Designing a nanobody against a FimD/PapC C-terminal domain

A proline sits in the middle of this site, in a loop where it follows a glycine and a leucine. The target is a FimD/PapC C-terminal domain-containing protein from Enterobacteriaceae, and the binder is a nanobody, numbered sequentially rather than by an antibody scheme. All structures and binding changes here come from computation, not experiment.

Target: MADFNTRVGRRVLMTLLYRGLPVPFGAEAKLKEGGSGIVGDDGQVYLTGVPEEGEISVAWSGAKQCTVHYHLAEQPEGASIIMQEEECH

Starting nanobody: QVQLQESGGGLVQAGGSLRLSCAASGTTISNYILGWYRQAPGKEREFVATITASGRTYYADSVKGRFTISRDNAKNTVYLQMNSLKPEDTAVYYCAVINPYGPYYADDADYWGQGTQVTVSS

A model of the two together, with the target as the first chain:
Amino acid sequence: MADFNTRVGRRVLMTLLYRGLPVPFGAEAKLKEGGSGIVGDDGQVYLTGVPEEGEISVAWSGAKQCTVHYHLAEQPEGASIIMQEEECH
Amino acid sequence: QVQLQESGGGLVQAGGSLRLSCAASGTTISNYILGWYRQAPGKEREFVATITASGRTYYADSVKGRFTISRDNAKNTVYLQMNSLKPEDTAVYYCAVINPYGPYYADDADYWGQGTQVTVSS
């Protein structure tokens, strides 16, 4: 049987913070598992297929980068998107 | 020429409260991120709180639940309400005005205040 990486990941709207500031608009956030998104206004990035915990690499112009180590909160009843603030180090 | 004037610092007993203000002149702050940073003797300057132009707030873990940042764009002023003060909050507090679209964003503030001393005695 072929080993498909069929992940039942979560949909997450993350707010990424670097040293107390929203990560810049246009930064790229990459899941270790291979998904990615582009940071919009107020440090927000929408990601799908997100494991319950893991690592996200974030990079923007000027060779700045940081890493998020996250653990998703338990899903509130009725919520289809997890909204979570994360510090990027 | 932008000037930031902090006020409201001073000596207070542990458990007490202070309210810091930072009034800006020479620019309108409404489109900037505003922040408070602090530096204790022998330590590096650290993030305390920020507030975005849209009003979203962020806090260092060490001050969550005790400190509240706010802005009054009509008065061109940012505030820091500090409650339940502890001796480890003793520092010089600096306000900062940060352009989220500037070339040095996330590295430095566009403007810094001169700082106001907060001293918390036990």

That proline is the target's P22. Initially, binder I33 and Y105 rest against it and L21, while binder Y58 spans T15, L17, P22 and E85. Each variant is built on the working design, meaning the best so far, and compared with it.

With Y to S at position 101 and A to Y at position 106, both in CDR3, predicted binding suffers. Serine gives up a faint contact with target D41. The new tyrosine extends alanine's contact with target Y18 to L21, P24 and W60 and hydrogen bonds to the P22 backbone, but binder D107 loses its salt bridge to K64. This pair cannot show which replacement is responsible.

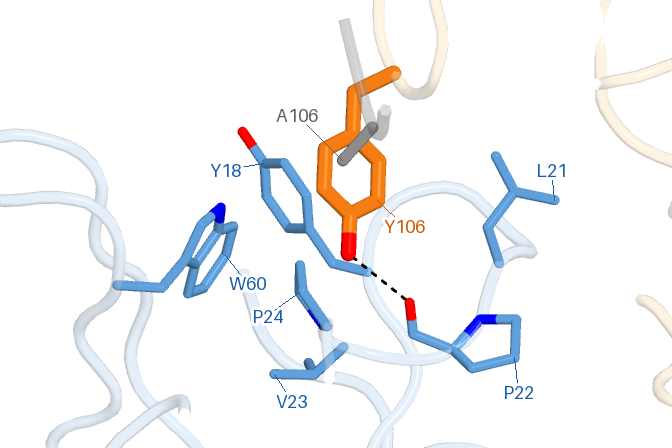
A to Y at position 106 near Y18, L21, P24 and W60, with the old side chain gray, the new one orange and target residues blue. These views use one predicted model apiece and draw its polar contacts as dashes; some don't hold up in repeat predictions, and the text doesn't count them.

Once T to S at position 50 in CDR2 is considered, binding is expected to stay level. Both hydroxyls hydrogen bond to the target's G20 backbone, so threonine's methyl seems dispensable. New contacts from binder T52 to P22 and D107 to R19 bring no net gain.

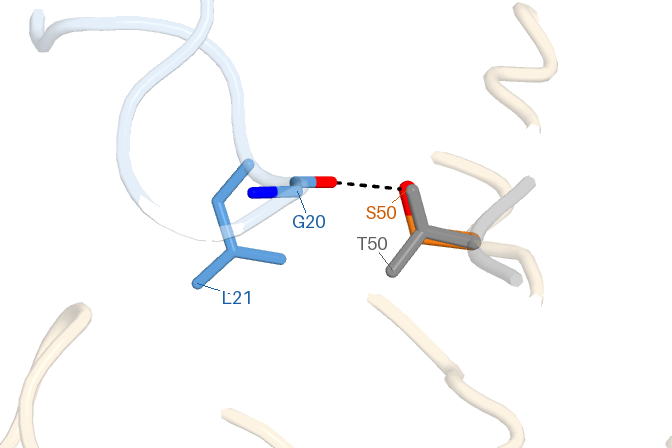
T to S at position 50 beside G20 and L21.

The variant with A to F at position 106 is judged equivalent in predicted binding. The ring adds target L21, P24 and W60 to alanine's lone contact with Y18, yet covering more hydrophobic surface earns nothing here.

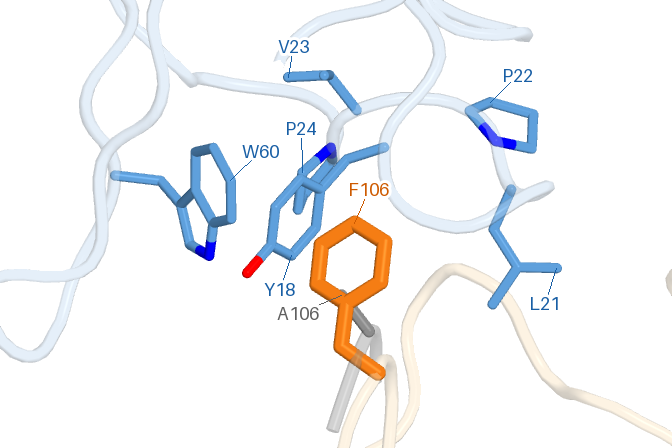
A to F at position 106 among Y18, L21, P24 and W60.

With S to T at position 54 in CDR2, the nanobody is modelled as an equally effective binder. Serine only grazes target D42 and threonine finds no lasting contact, so little appears to be at stake.

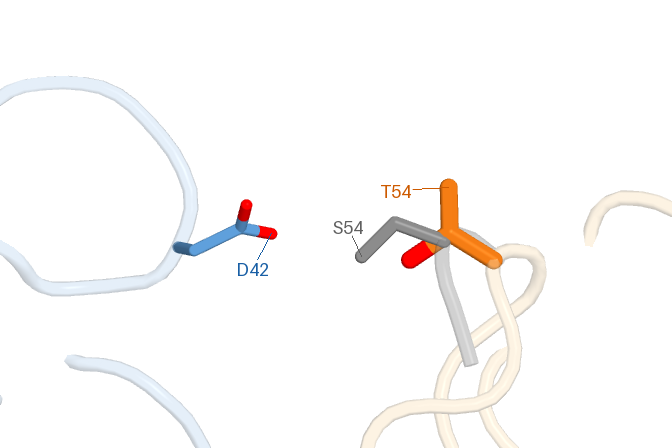
S to T at position 54 near D42.

For A to Y at position 106 alone, predicted binding suffers. Tyrosine reaches the same target residues as phenylalanine, including alanine's Y18, and adds a hydrogen bond to the P22 backbone. Since phenylalanine is tolerated, the hydroxyl may cost more to bury or position than that bond repays.

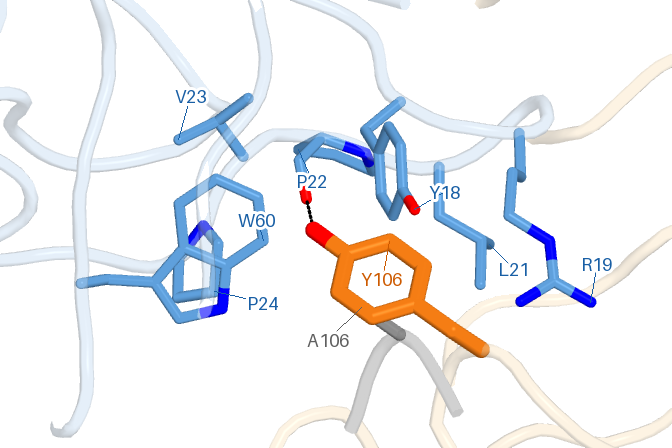
A to Y at position 106 among Y18, L21, P22, P24 and W60.

After S to Y at position 54, binding is expected to hold level. The ring replaces a slight touch on target D42 with no stable contact. Elsewhere, binder Y37 gains a hydrogen bond to the R19 backbone, while R56 leaves D42 and Y58 leaves T15.

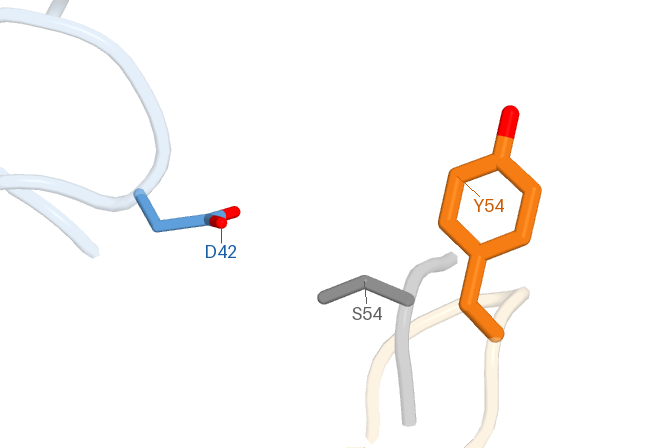
S to Y at position 54 near D42.

The variant with I to P at position 33 in CDR1 is predicted to bind far worse. Isoleucine lies against target L21 and P22, whereas with proline no reliable binding arrangement emerges. Proline may remove that packing and distort the backbone, but the cause is uncertain.

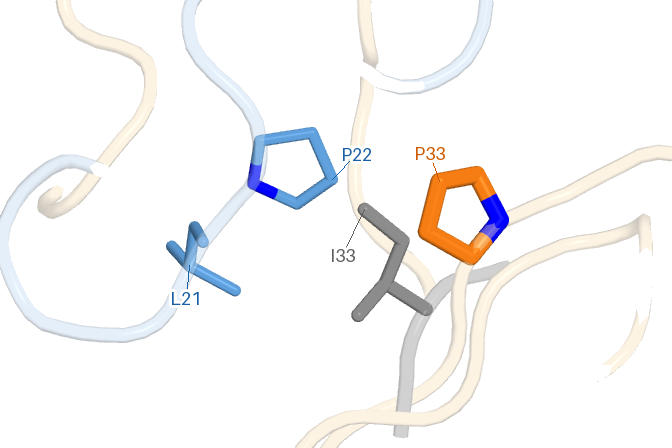
I to P at position 33 beside L21 and P22.

With Y to E at position 105 in CDR3, the nanobody is a stronger binder in the model, and this becomes the working design. Tyrosine's packing on target L21, P22 and P24 and its hydrogen bond to P22 give way to a glancing contact with K64. The binder shifts, losing contacts that include A106 with Y18 and the D107 salt bridge to K64. In exchange, binder T52 meets P22, P100 forms a backbone-to-backbone hydrogen bond with F25, and the P103 backbone bonds to W60. The gain probably comes from this rearrangement more than from glutamate's own contact.

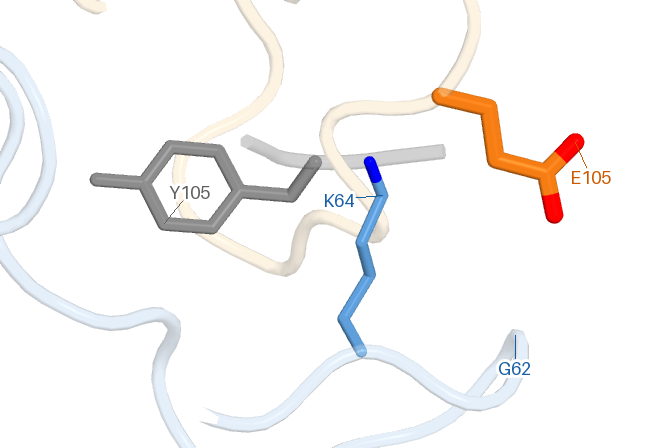
Y to E at position 105 near G62 and K64, with the old binder laid onto the new pose.

As for Y to I at position 101, predicted binding drops. In the shifted arrangement, tyrosine lies against target F25, but isoleucine merely brushes P24. Binder P100 loses its bond to F25 and Y104 leaves Y18, suggesting that the aromatic pairing steadies CDR3.

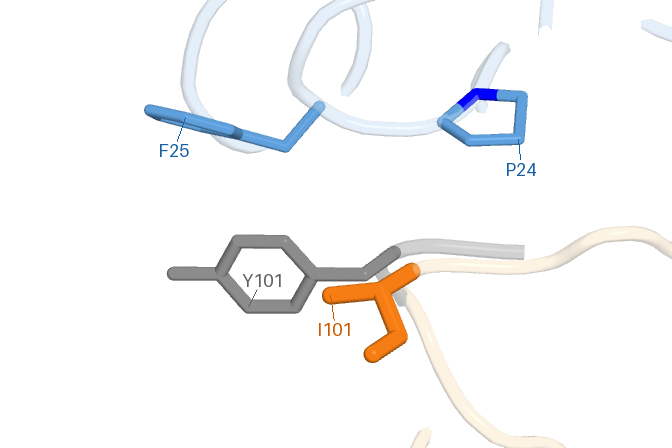
Y to I at position 101 beside P24 and F25.

Once Y to M at position 58 in CDR2 and G to I at position 102 in CDR3 are combined, binding is expected to fall sharply. Methionine keeps tyrosine's contact with target L17, while isoleucine loses glycine's light touch on P24. Despite new contacts elsewhere, binder R56 leaves D42, P103 leaves W60 and Y104 leaves Y18. The loop may need glycine's flexibility, but neither replacement is tested alone.

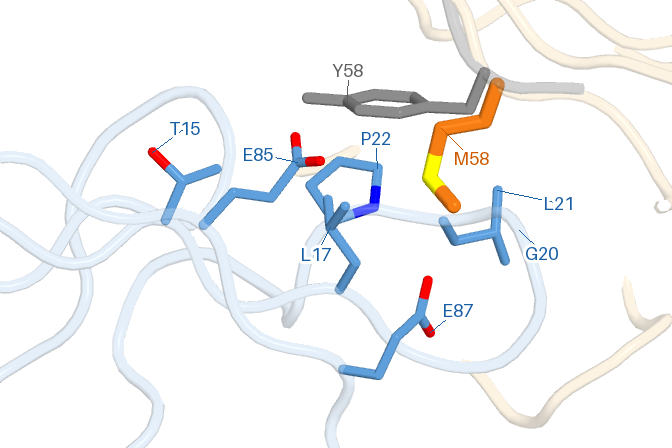
Y to M at position 58 near T15, L17, P22 and E85.

The variant with D to Y at position 108 in CDR3 is judged far worse in predicted binding. Aspartate forms a salt bridge with target R19 and touches L21. Tyrosine still touches both and hydrogen bonds to R19, but it is uncharged, and binder Y104 leaves Y18. The lost charge pairing is the likely cost.

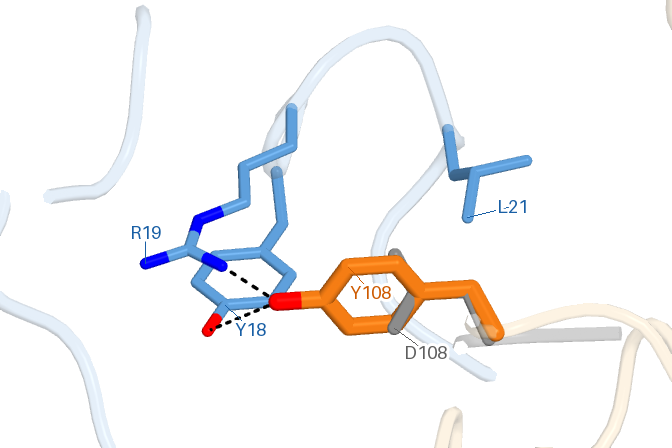
D to Y at position 108 beside Y18, R19 and L21.

With T to Q at position 52 in CDR2, the nanobody is a weaker predicted binder. Both residues contact target P22, but binder R56 loses D42 and P100 loses its bond to F25. The longer side chain may nudge the binder out of place.

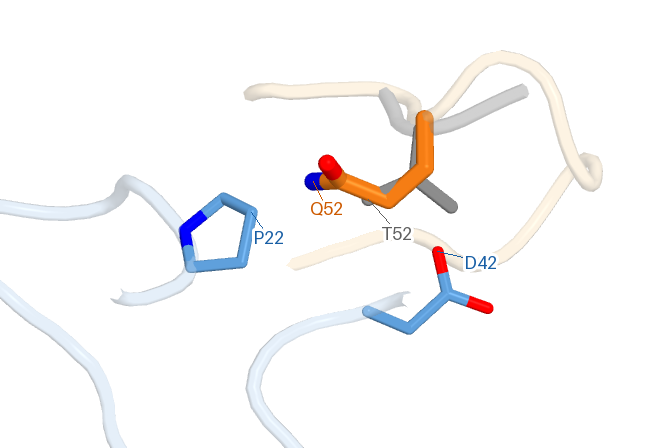
Binder T to Q at position 52 near P22 and D42.

For Y to F at position 58, predicted binding improves, and the working design takes this replacement. Tyrosine touches only target L17 at this stage, while phenylalanine also covers T15 and P22. Binder T52 moves from P22 to hydrogen bond with D42, and I33 leaves L21. Dropping the hydroxyl seems to let the ring settle on this largely nonpolar patch.

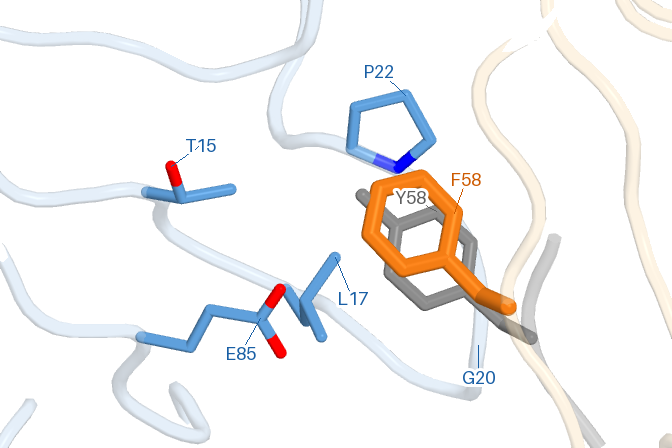
Y to F at position 58 among T15, L17, P22 and E85.

After I to F at position 98 in CDR3, binding is expected to decrease. Either residue contacts target L21, but the larger ring apparently crowds binder D108, which loses both L21 and its R19 salt bridge. Binder D107 picks up R19 and F58 reaches E85, while Y104 leaves Y18.

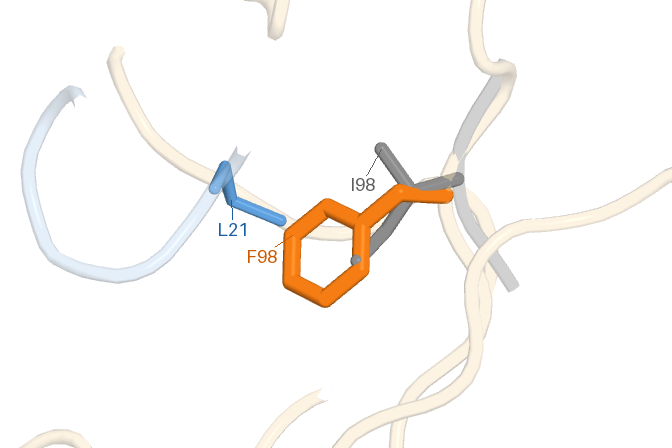
I to F at position 98 beside L21.

The variant with T to S at position 50 and E to Y at position 105 is judged equivalent in predicted binding. Serine keeps the bond to target G20. Tyrosine trades a faint K64 contact for its original hold on L21, P22 and P24, while binder P100 and Y101 lose F25 and P103 loses W60. In this background, the two CDR3 arrangements seem to balance.

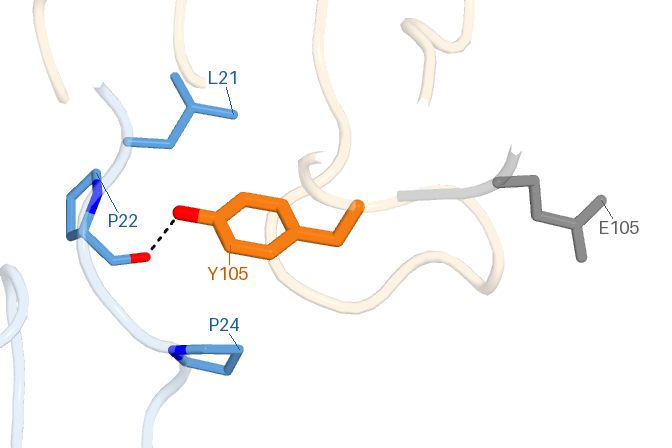
E to Y at position 105 near L21, P22 and P24, with the old binder laid onto the new pose.

With T to S at position 50 and A to P at position 106, the nanobody is modelled as a stronger binder, and both enter the working design. The bond to target G20 persists, and neither alanine nor proline has a lasting target contact, so contacts do not explain the gain. Proline might stiffen CDR3 helpfully, but it is never tested alone.

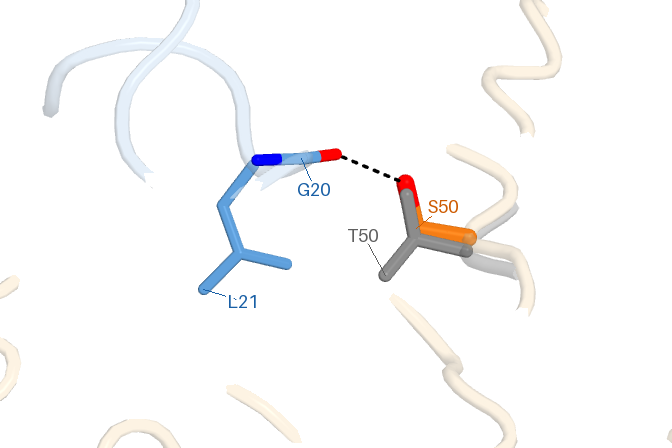
T to S at position 50 beside G20 and L21.

With G to N at position 102 and E to Y at position 105, predicted binding suffers. Asparagine loses glycine's slight contact with target P24. Glutamate, by now salt-bridged to K64, gives way to a tyrosine that lies on L21 and P24 and bonds to the P22 backbone. The binder shifts: P106 gains Y18, L21 and W60, but P100 and Y101 lose F25 and T52 loses its bond to D42. Either replacement could be responsible.

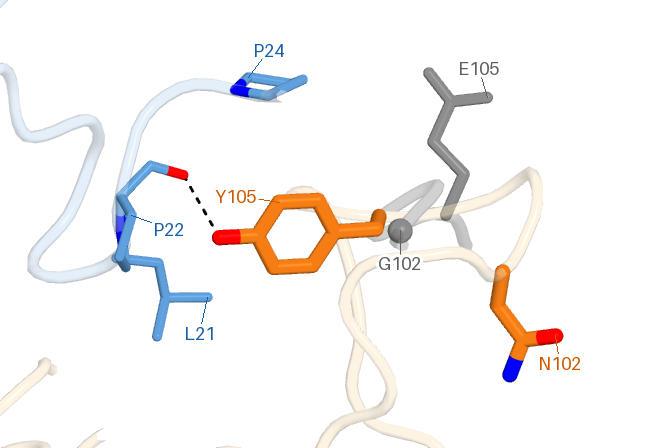
G to N at position 102 and E to Y at position 105 near L21, P22 and P24, with the old binder laid onto the new pose.

The best design overall carries S50, F58, E105 and P106. It is predicted to bind far better than the start, with a confidently modelled interface.

Final nanobody: QVQLQESGGGLVQAGGSLRLSCAASGTTISNYILGWYRQAPGKEREFVASITASGRTFYADSVKGRFTISRDNAKNTVYLQMNSLKPEDTAVYYCAVINPYGPYEPDDADYWGQGTQVTVSS

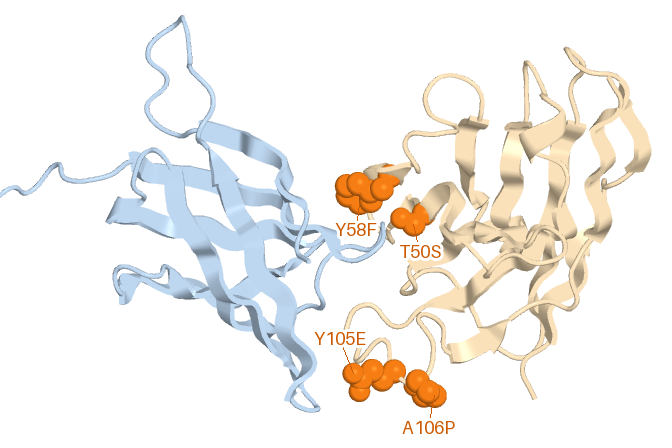
The final complex, with the target pale blue, the binder pale orange and side chains that differ from the start as orange spheres.

The predictions favor fitted hydrophobic cover for the target's L17, L21, P22 and P24, supplied by isoleucines at binder positions 33 and 98, phenylalanine at 58 and Y104, which also hydrogen bonds to the P22 backbone. They favor an aromatic ring at 101 against F25, with the backbones of binder P100 and P103 bonding to F25 and W60. Small hydroxyl side chains at 50 and 52 suit G20 and D42. Around the edge, binder D108 pairs with R19, E105 with K64 and R56 with E85, while position 54 is tolerant.

The same predictions argue against proline at 33, extra bulk at 52 or 98, isoleucine at 101, tyrosine at 106 and giving up the charge at 108. Glycine at 102 is safest kept, though it is only replaced alongside other changes. Extra contacts alone are a poor guide, especially when they displace those that hold CDR3 against the target.